# Side-chain replacements in a minibinder against a family 19 glycoside hydrolase

The target is a glycoside hydrolase family 19 protein from Hyphomicrobiales.

Target sequence: MDRTACFAALRRRTSGVFGTSLSQSQVDGINGILDAFATHGDGRDKTLAYALVTAYHETGARMVPVREGFAKDDVSARRIVAKREYGQPAGKYGHVFYGRGQVQLTWLKNCVASSKDAGYDLVAYPDKMLDPVISARVMIKGLLDGRWNGAGKGIAPTCP

Starting binder sequence: MTREERYRRRVARLADFVAPILKETNPGASLEELARRVLEVMEELYETGRELPFARFFRRLRR

Folding the sequences together gives this model.
Amino acid sequence: MDRTACFAALRRRTSGVFGTSLSQSQVDGINGILDAFATHGDGRDKTLAYALVTAYHETGARMVPVREGFAKDDVSARRIVAKREYGQPAGKYGHVFYGRGQVQLTWLKNCVASSKDAGYDLVAYPDKMLDPVISARVMIKGLLDGRWNGAGKGIAPTCP
Amino acid sequence: MTREERYRRRVARLADFVAPILKETNPGASLEELARRVLEVMEELYETGRELPFARFFRRLRR
């Protein structure tokens, strides 16, 4: 089944995750994840399922990179997280490392660890996680190497 | 709602979302089996989500 048939099937389901409509941004977000999985994934169903379920959960079914709280900008996101431990300025640039992207990459240390996969210093430029290509790449690569896992998050490194 | 009803809703939603995509790479499995695999993933994420902002976003969308 090609991607067109896949999206048509998603739209036809009466009990569907996306109801009776699928927005272009949801299509774009899903395609971005499929593209990143084709390029950086391991071909396993579990890996793709993990990525899709994570994006669904973390973006409230939007499937695109978002700021925490679905905030429209940094100021609003910082207000939303102001009382959280990770909601405090951190690192040498004083950014707040609230959730960003399809995986909701959170905490200074996780941004440090993910910068290589992002291709940018995420401590300096955390908003690069809002770029669809970077977001999906970091999500797929991090799931495979378990960079941000607690018990049971990453597919590869917590499962011998 | 009962625990079983919640489980069935999750399976139905996951089947509608993920199983058709997985079917392309796993033609030998039924859509129901693929949906069950996705539910196991959801349960892992739910268990670990206590330590991630994920649960905060999902709870914000509660009904």

All structures and binding outcomes described here are computed predictions, with none measured by experiment.

1. What happens when the starting binder receives E24->Y + F58->H? The candidate ranks about the same, and the parent sequence stays. Binder E24 lay against target M1, while binder F58 had no steady partner. The candidate cannot be placed reliably on the target, so what the new aromatic rings do is unknown.

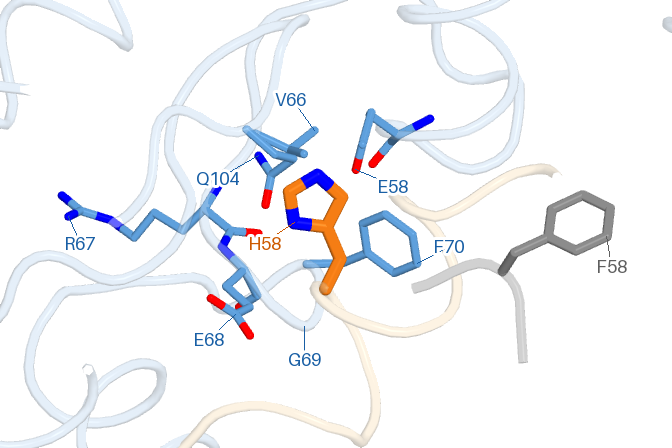
F58->H, overlaid on the earlier pose near target E58, F70 and Q104, with the old side chain gray, the new one orange and target residues blue. Throughout, dashed lines are the polar contacts of just the one model drawn; a bond that most other predictions lack is treated as absent in the text.

2. How does R56->L + F57->L, in the binder's third helix, compare? It ranks lower. Neither original residue had a lasting contact with the target, and the candidate's position is uncertain, so the contacts do not explain the result.

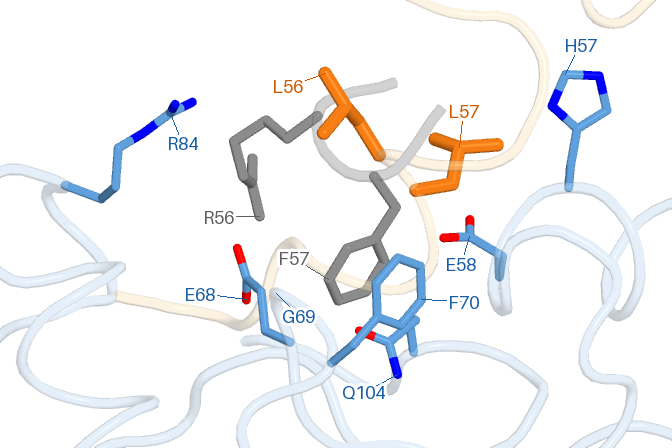
R56->L + F57->L, overlaid on the earlier pose near target H57, E58, F70 and R84.

3. And if the pair is L22->Y + R56->L? Predicted binding is weaker. Binder L22, in the first helix, rested against target D45 and L48. Tyrosine may be too bulky there, but no dependable model shows this, and the replacement at binder position 56 could also contribute.

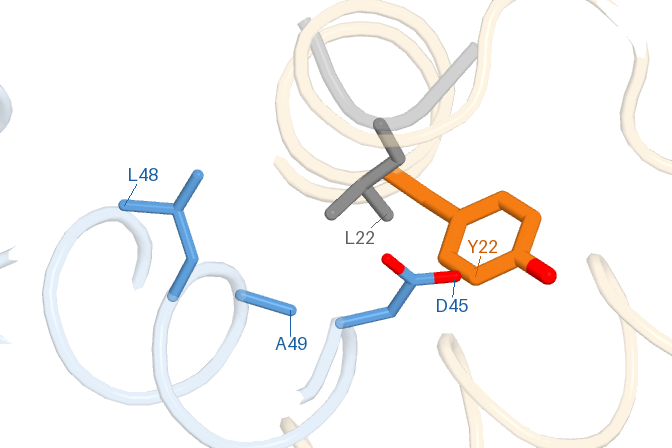
L22->Y, overlaid on the earlier pose beside target D45, L48 and A49.

4. What do two isoleucines, F17->I + L61->I, bring? Together they are predicted to impair binding. The ring of binder F17 lay against target V17, F18 and I30, whereas binder L61, near the chain's end, had no regular partner. A smaller, branched side chain plausibly covers that hydrophobic patch less well, though the new arrangement is unresolved and neither replacement is tested alone.

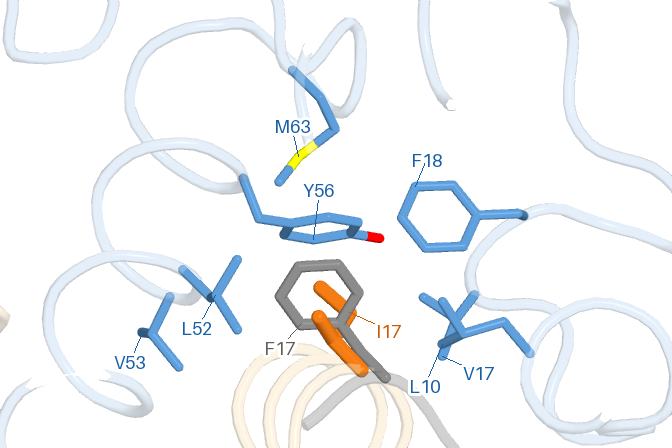
F17->I among target L10, V17, F18, L52 and M63.

5. Does the single methylene removed by I21->V matter? Predicted affinity falls. Binder I21, on the first helix, fitted against target C6, L34 and L52. The candidate has no trustworthy placement, but since valine keeps the branching and the nonpolar character, its shorter reach is the likely cause.

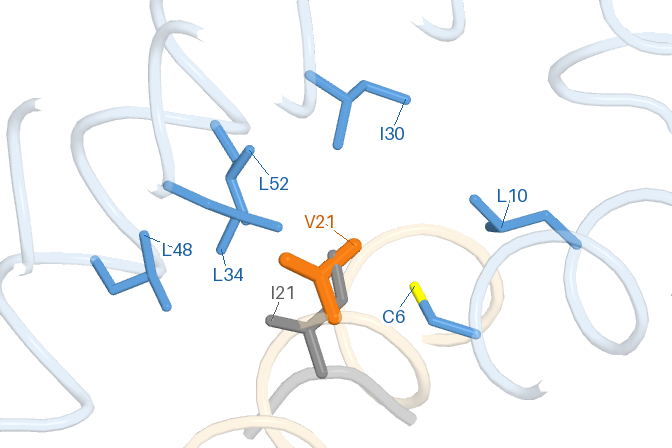
I21->V among target C6, L10, L34 and L52.

6. What follows from R13->G + P20->T, both in the first helix? Predicted binding is far stronger, and this candidate becomes the parent sequence. Binder R13 leaned on target V17, and the glycine only grazes target S15 and V17. Binder P20 scarcely reached target M1 and R13, but the threonine sits against target A9, L10 and R13, hydrogen-bonding to that arginine. The binder shifts: its E24, V41 and F58 gain contact with target C6, A49 and T54 respectively, while its T25 loses a hydrogen bond to target D45. Removing proline may regularize the helix, and glycine may allow a closer approach, but their contributions cannot be separated.

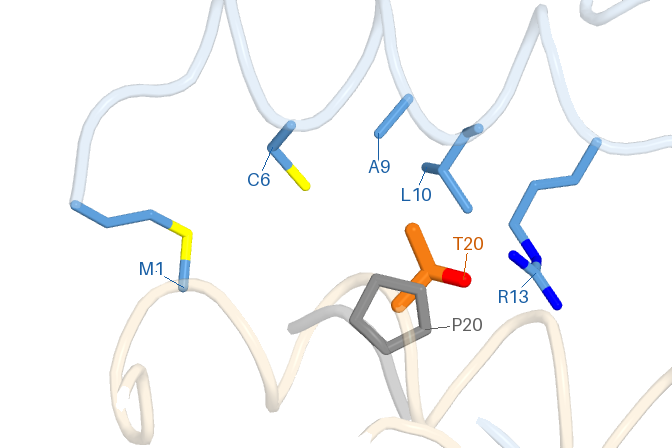
P20->T beside target A9, L10 and R13.

7. How does this new parent sequence respond to L22->Y + R62->D? The candidate is far inferior by the score. Binder L22 touched target D45 and L48, binder R62 had no stable contact, and no convincing complex emerges afterward. Crowding by tyrosine is again a possibility, now mixed with a charge reversal in the binder's tail.

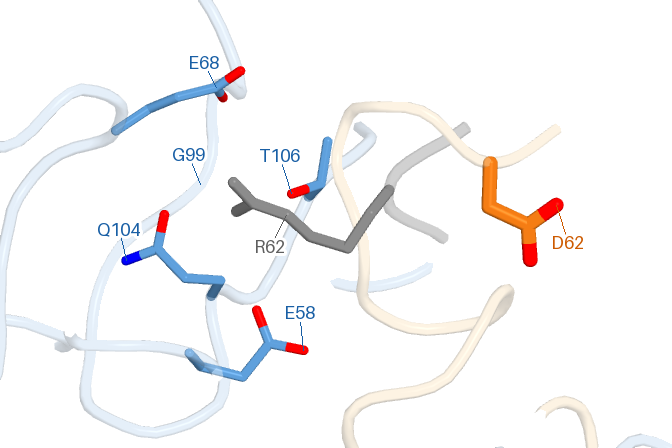
R62->D near target E58, E68 and Q104.

8. What about L52->N + F58->L in the third helix? It ranks lower. Binder position 52 goes from no consistent contact to a faint touch on target Y50. Meanwhile, binder F58 had settled against target T54, V103 and L143, and leucine keeps no steady hold there. The lost aromatic packing may outweigh whatever asparagine adds.

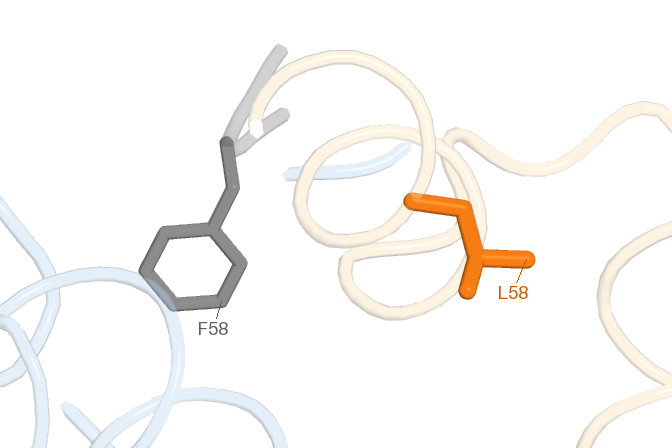
F58->L, with the old binder overlaid on the new pose and no target residue near enough to draw.

9. Suppose histidines enter a loop and the second helix as N26->H + R37->H: what then? Predicted affinity falls. Both original residues engaged target D45, binder N26 through a hydrogen bond and binder R37 through a salt bridge. The histidines merely brush it, and as the binder moves, its T20 loses target R13. Being mostly uncharged and differently shaped, the rings probably serve this carboxylate less well.

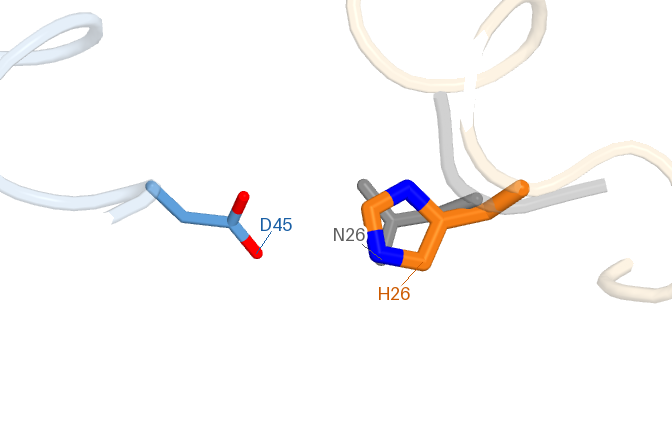
N26->H beside target D45.

10. Where does V41->R + R62->K land? It ranks far lower. Binder V41, in the second helix, nestled against target K46, A49 and Y50, while binder R62 had no fixed partner. A long cation next to target K46 could cause both crowding and repulsion, although that is an inference from a double replacement with no reliable structure.

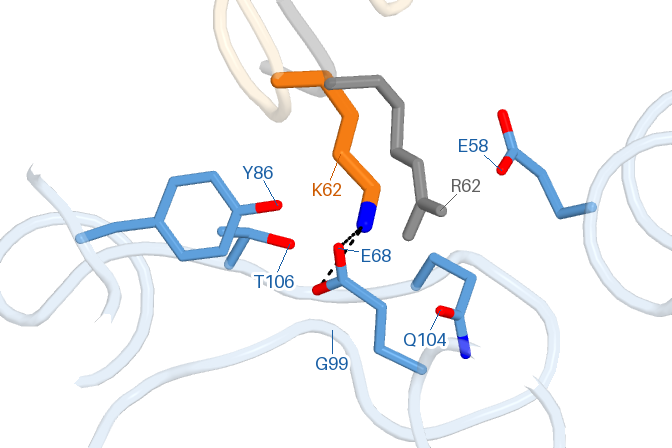
R62->K near target E58, E68, Y86 and Q104.

11. What does T20->L do on its own? It is predicted to impair binding greatly. Binder T20 met target A9, L10 and R13 and hydrogen-bonded to the last. Leucine has a different shape and no hydroxyl, but without a credible placement of the candidate, the contacts cannot tell us why the cost is so large.

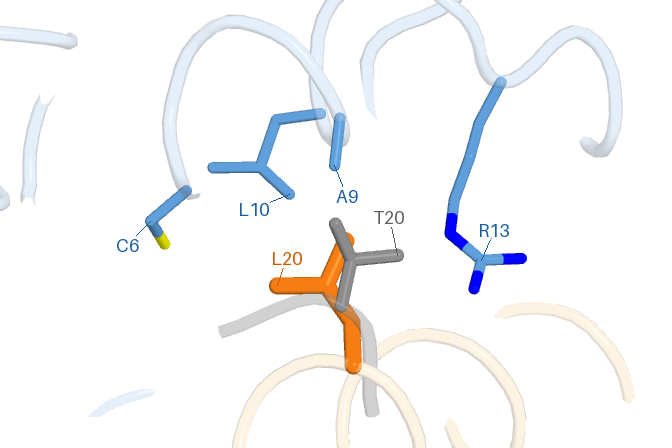
T20->L near target C6, A9, L10 and R13.

12. How do the first two helices take D16->P + E44->P? Predicted binding is much weaker. Binder D16 formed a salt bridge with target R13, and binder E44 formed one with target K46 while hydrogen-bonding to target Y50. Proline offers neither a charge nor the backbone NH that a helix uses. The complex is left undefined, and both lost pairing and helix distortion are plausible causes.

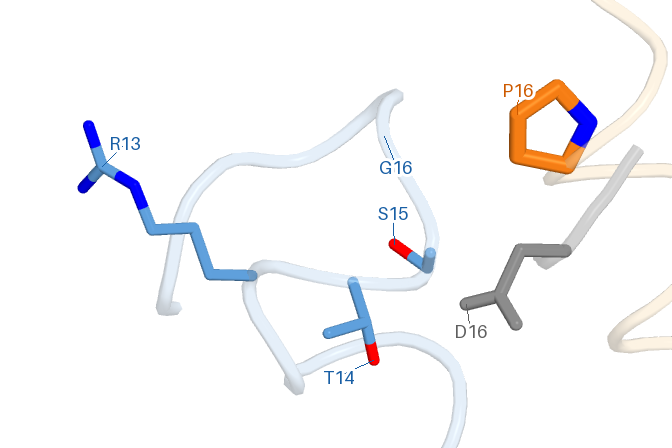
D16->P beside target R13, T14, S15 and G16.

13. What comes of adding a ring to the first helix with L14->F? Predicted affinity falls sharply. Binder L14 rested on target Y56, and the phenylalanine candidate finds no well-defined position. Since both side chains are hydrophobic, the larger, flatter shape is the likely difficulty.

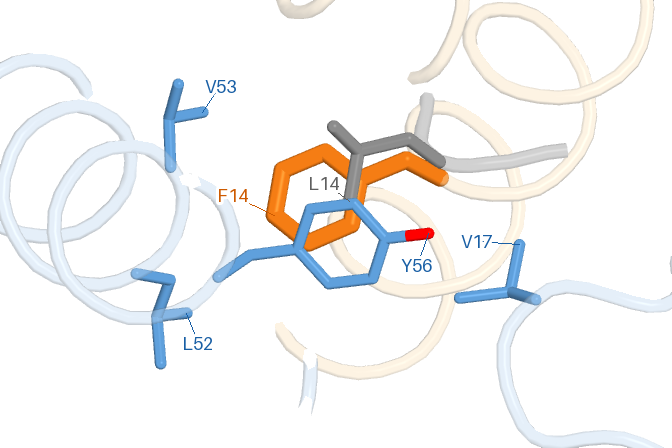
L14->F among target V17, L52, V53 and Y56.

14. Does L45->M, in the second helix, make a difference? It is superior by the score and is carried into the parent sequence. Methionine meets the same target residues as leucine did, Y50 and V53. The binder shifts, giving up the hydrogen bond from its T20 to target R13 and the contacts of its V41 and F58 with target A49 and T54. These losses do not explain a gain, though a flexible, unbranched chain may fit this surface more comfortably.

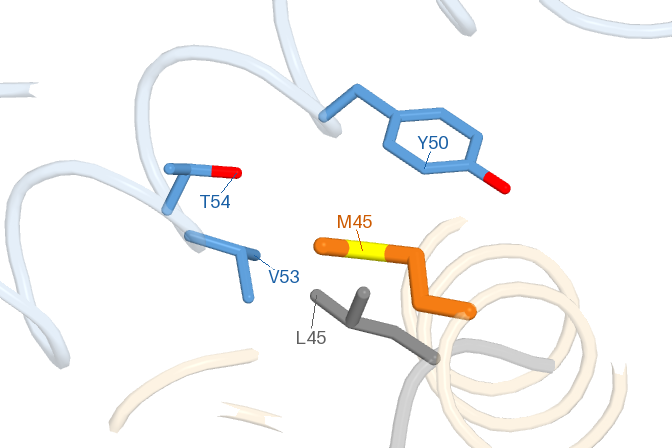
L45->M beside target Y50, V53 and T54.

15. And one helical turn away, what of M42->Y? The candidate ranks far lower. Binder M42 touched target V53. Tyrosine keeps that contact and adds packing and a hydrogen bond with target H57, while a shift lets binder R37 form a salt bridge with target D45. These contacts do not account for the drop, a reminder that added interactions need not mean stronger predicted binding.

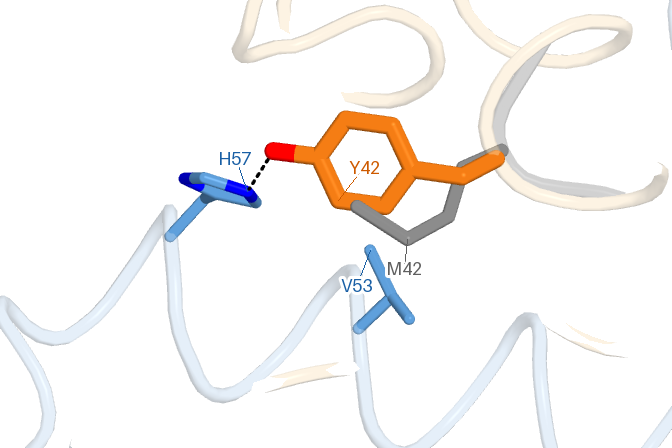
M42->Y beside target V53 and H57.

16. What is the effect of T25->S + M45->L? Predicted binding is weaker. Binder T25 lay against target M1, whereas serine only skims target M1 and D45. In the shifted complex, leucine at binder position 45 retains target Y50 but loses V53. This agrees with the earlier preference for methionine, although serine may share the cost.

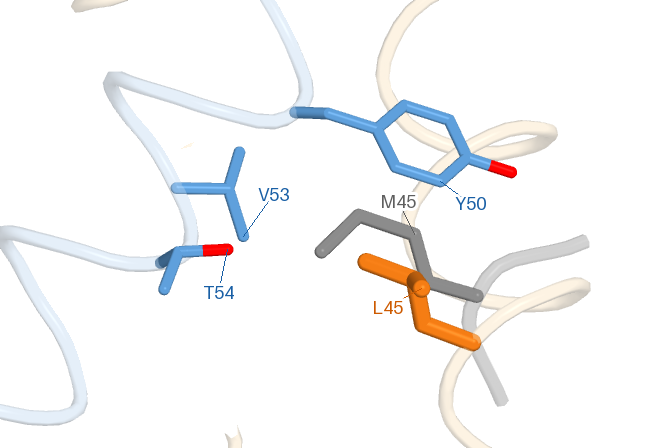
M45->L beside target Y50, V53 and T54.

17. How does the candidate L22->Y + F54->W fare? Predicted affinity falls steeply. Binder L22 contacted target D45, and binder F54, in the third helix, contacted target Y50 and T54. No clear binding arrangement results, and either enlargement might crowd the interface. Every candidate with tyrosine at position 22 has ranked lower, but always alongside another replacement.

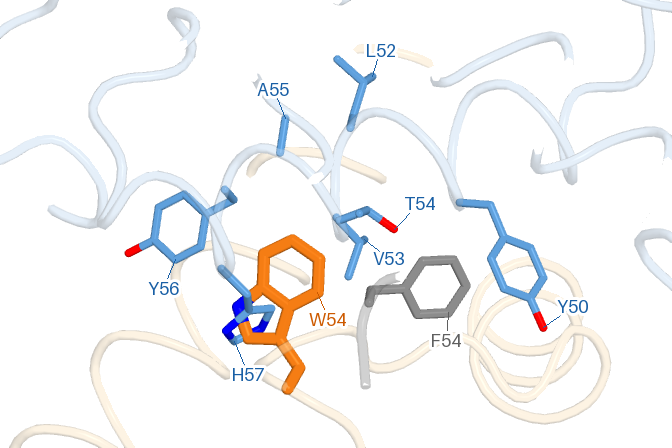
F54->W, overlaid on the earlier pose near target Y50, V53, T54 and H57.

18. What does the first helix make of T20->Y? This replacement is predicted to impair binding. Binder T20 touched target A9 and L10, and tyrosine reaches target R13 as well. The binder moves, however: its L22 and V41 gain target L48 and A49, but its F17 loses target L52 and M63, and its I21 loses target C6. The ring seems to gain its contact at the expense of central hydrophobic packing.

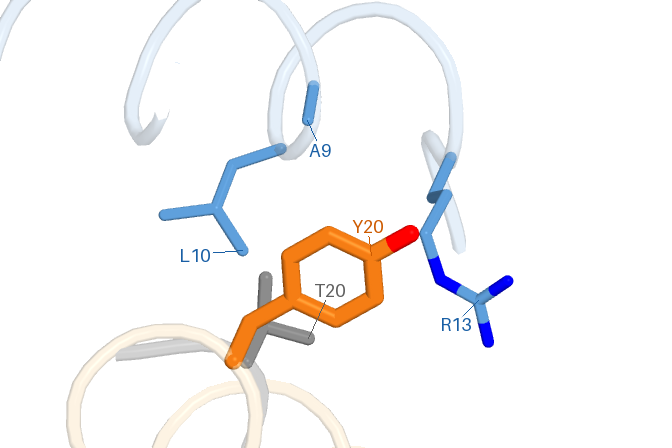
T20->Y beside target A9, L10 and R13.

19. What if two negative charges are removed by E24->Q + E51->I? Predicted affinity rises, and both replacements are kept. Binder E24 met target M1, A5 and C6, of which glutamine retains only M1. Binder E51, in the third helix, hardly reached target N149 and G150, whereas isoleucine rests against target H57 in a shifted complex. That packing or the reduced charge may help, but neither replacement can be credited alone.

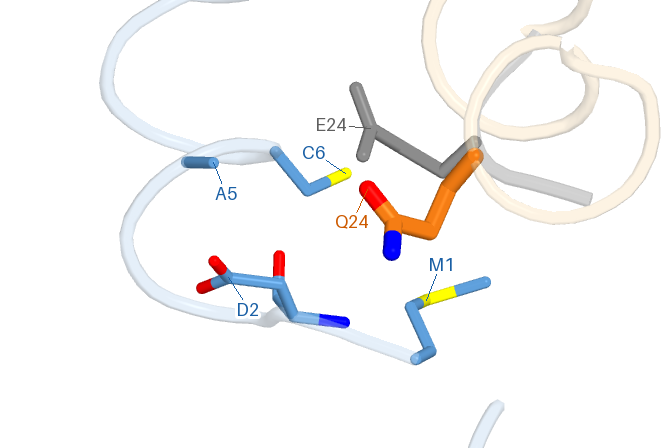
E24->Q near target M1, D2, A5 and C6.

The best design overall is candidate 19, which carries R13->G + P20->T + E24->Q + L45->M + E51->I. It ranks far higher than the starting binder, and its interface is predicted with confidence.

Final binder sequence: MTREERYRRRVAGLADFVATILKQTNPGASLEELARRVLEVMEEMYETGRILPFARFFRRLRR

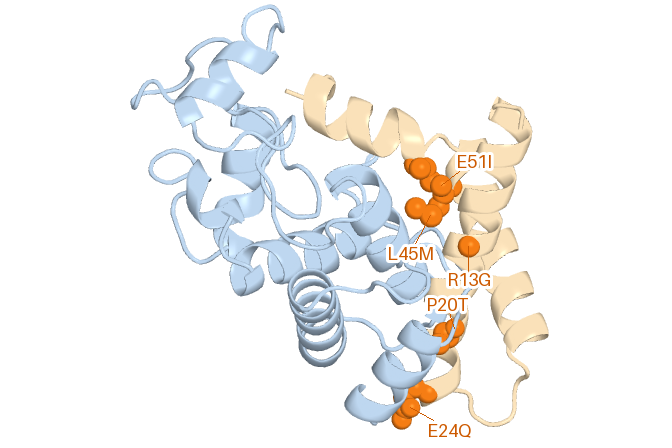
The whole final complex, with the target pale blue, the binder pale orange and the side chains that differ from the start as orange spheres.

What, then, does this target want from a binder? The predictions favor a closely fitted hydrophobic face on the first helix. Binder F17 supplies a ring against target L10, V17, F18, I30, L52 and M63, flanked by binder L14, V18 and I21. Size appears to matter in both directions, since leucine is preferred to phenylalanine at 14, and isoleucine to valine at 21. Threonine outranks leucine and tyrosine at 20. It is favored together with glycine at 13, whose backbone hydrogen-bonds to that of target V17 in the final model.

On the second helix, the predictions favor binder V41, M42 and M45 over the patch around target Y50 and V53. Polar partners surround this packing: binder D16 pairs with target R13, binder E44 with target K46 and Y50, and binder N26 with target D45. Neutral Q24 and nonpolar I51 on the binder are jointly preferred to glutamates.

The predictions argue against tyrosine at binder position 42. On the less direct evidence of paired replacements, they also discourage tyrosine at 22, arginine at 41, histidines at 26 and 37, prolines at 16 and 44, and giving up the ring at 17.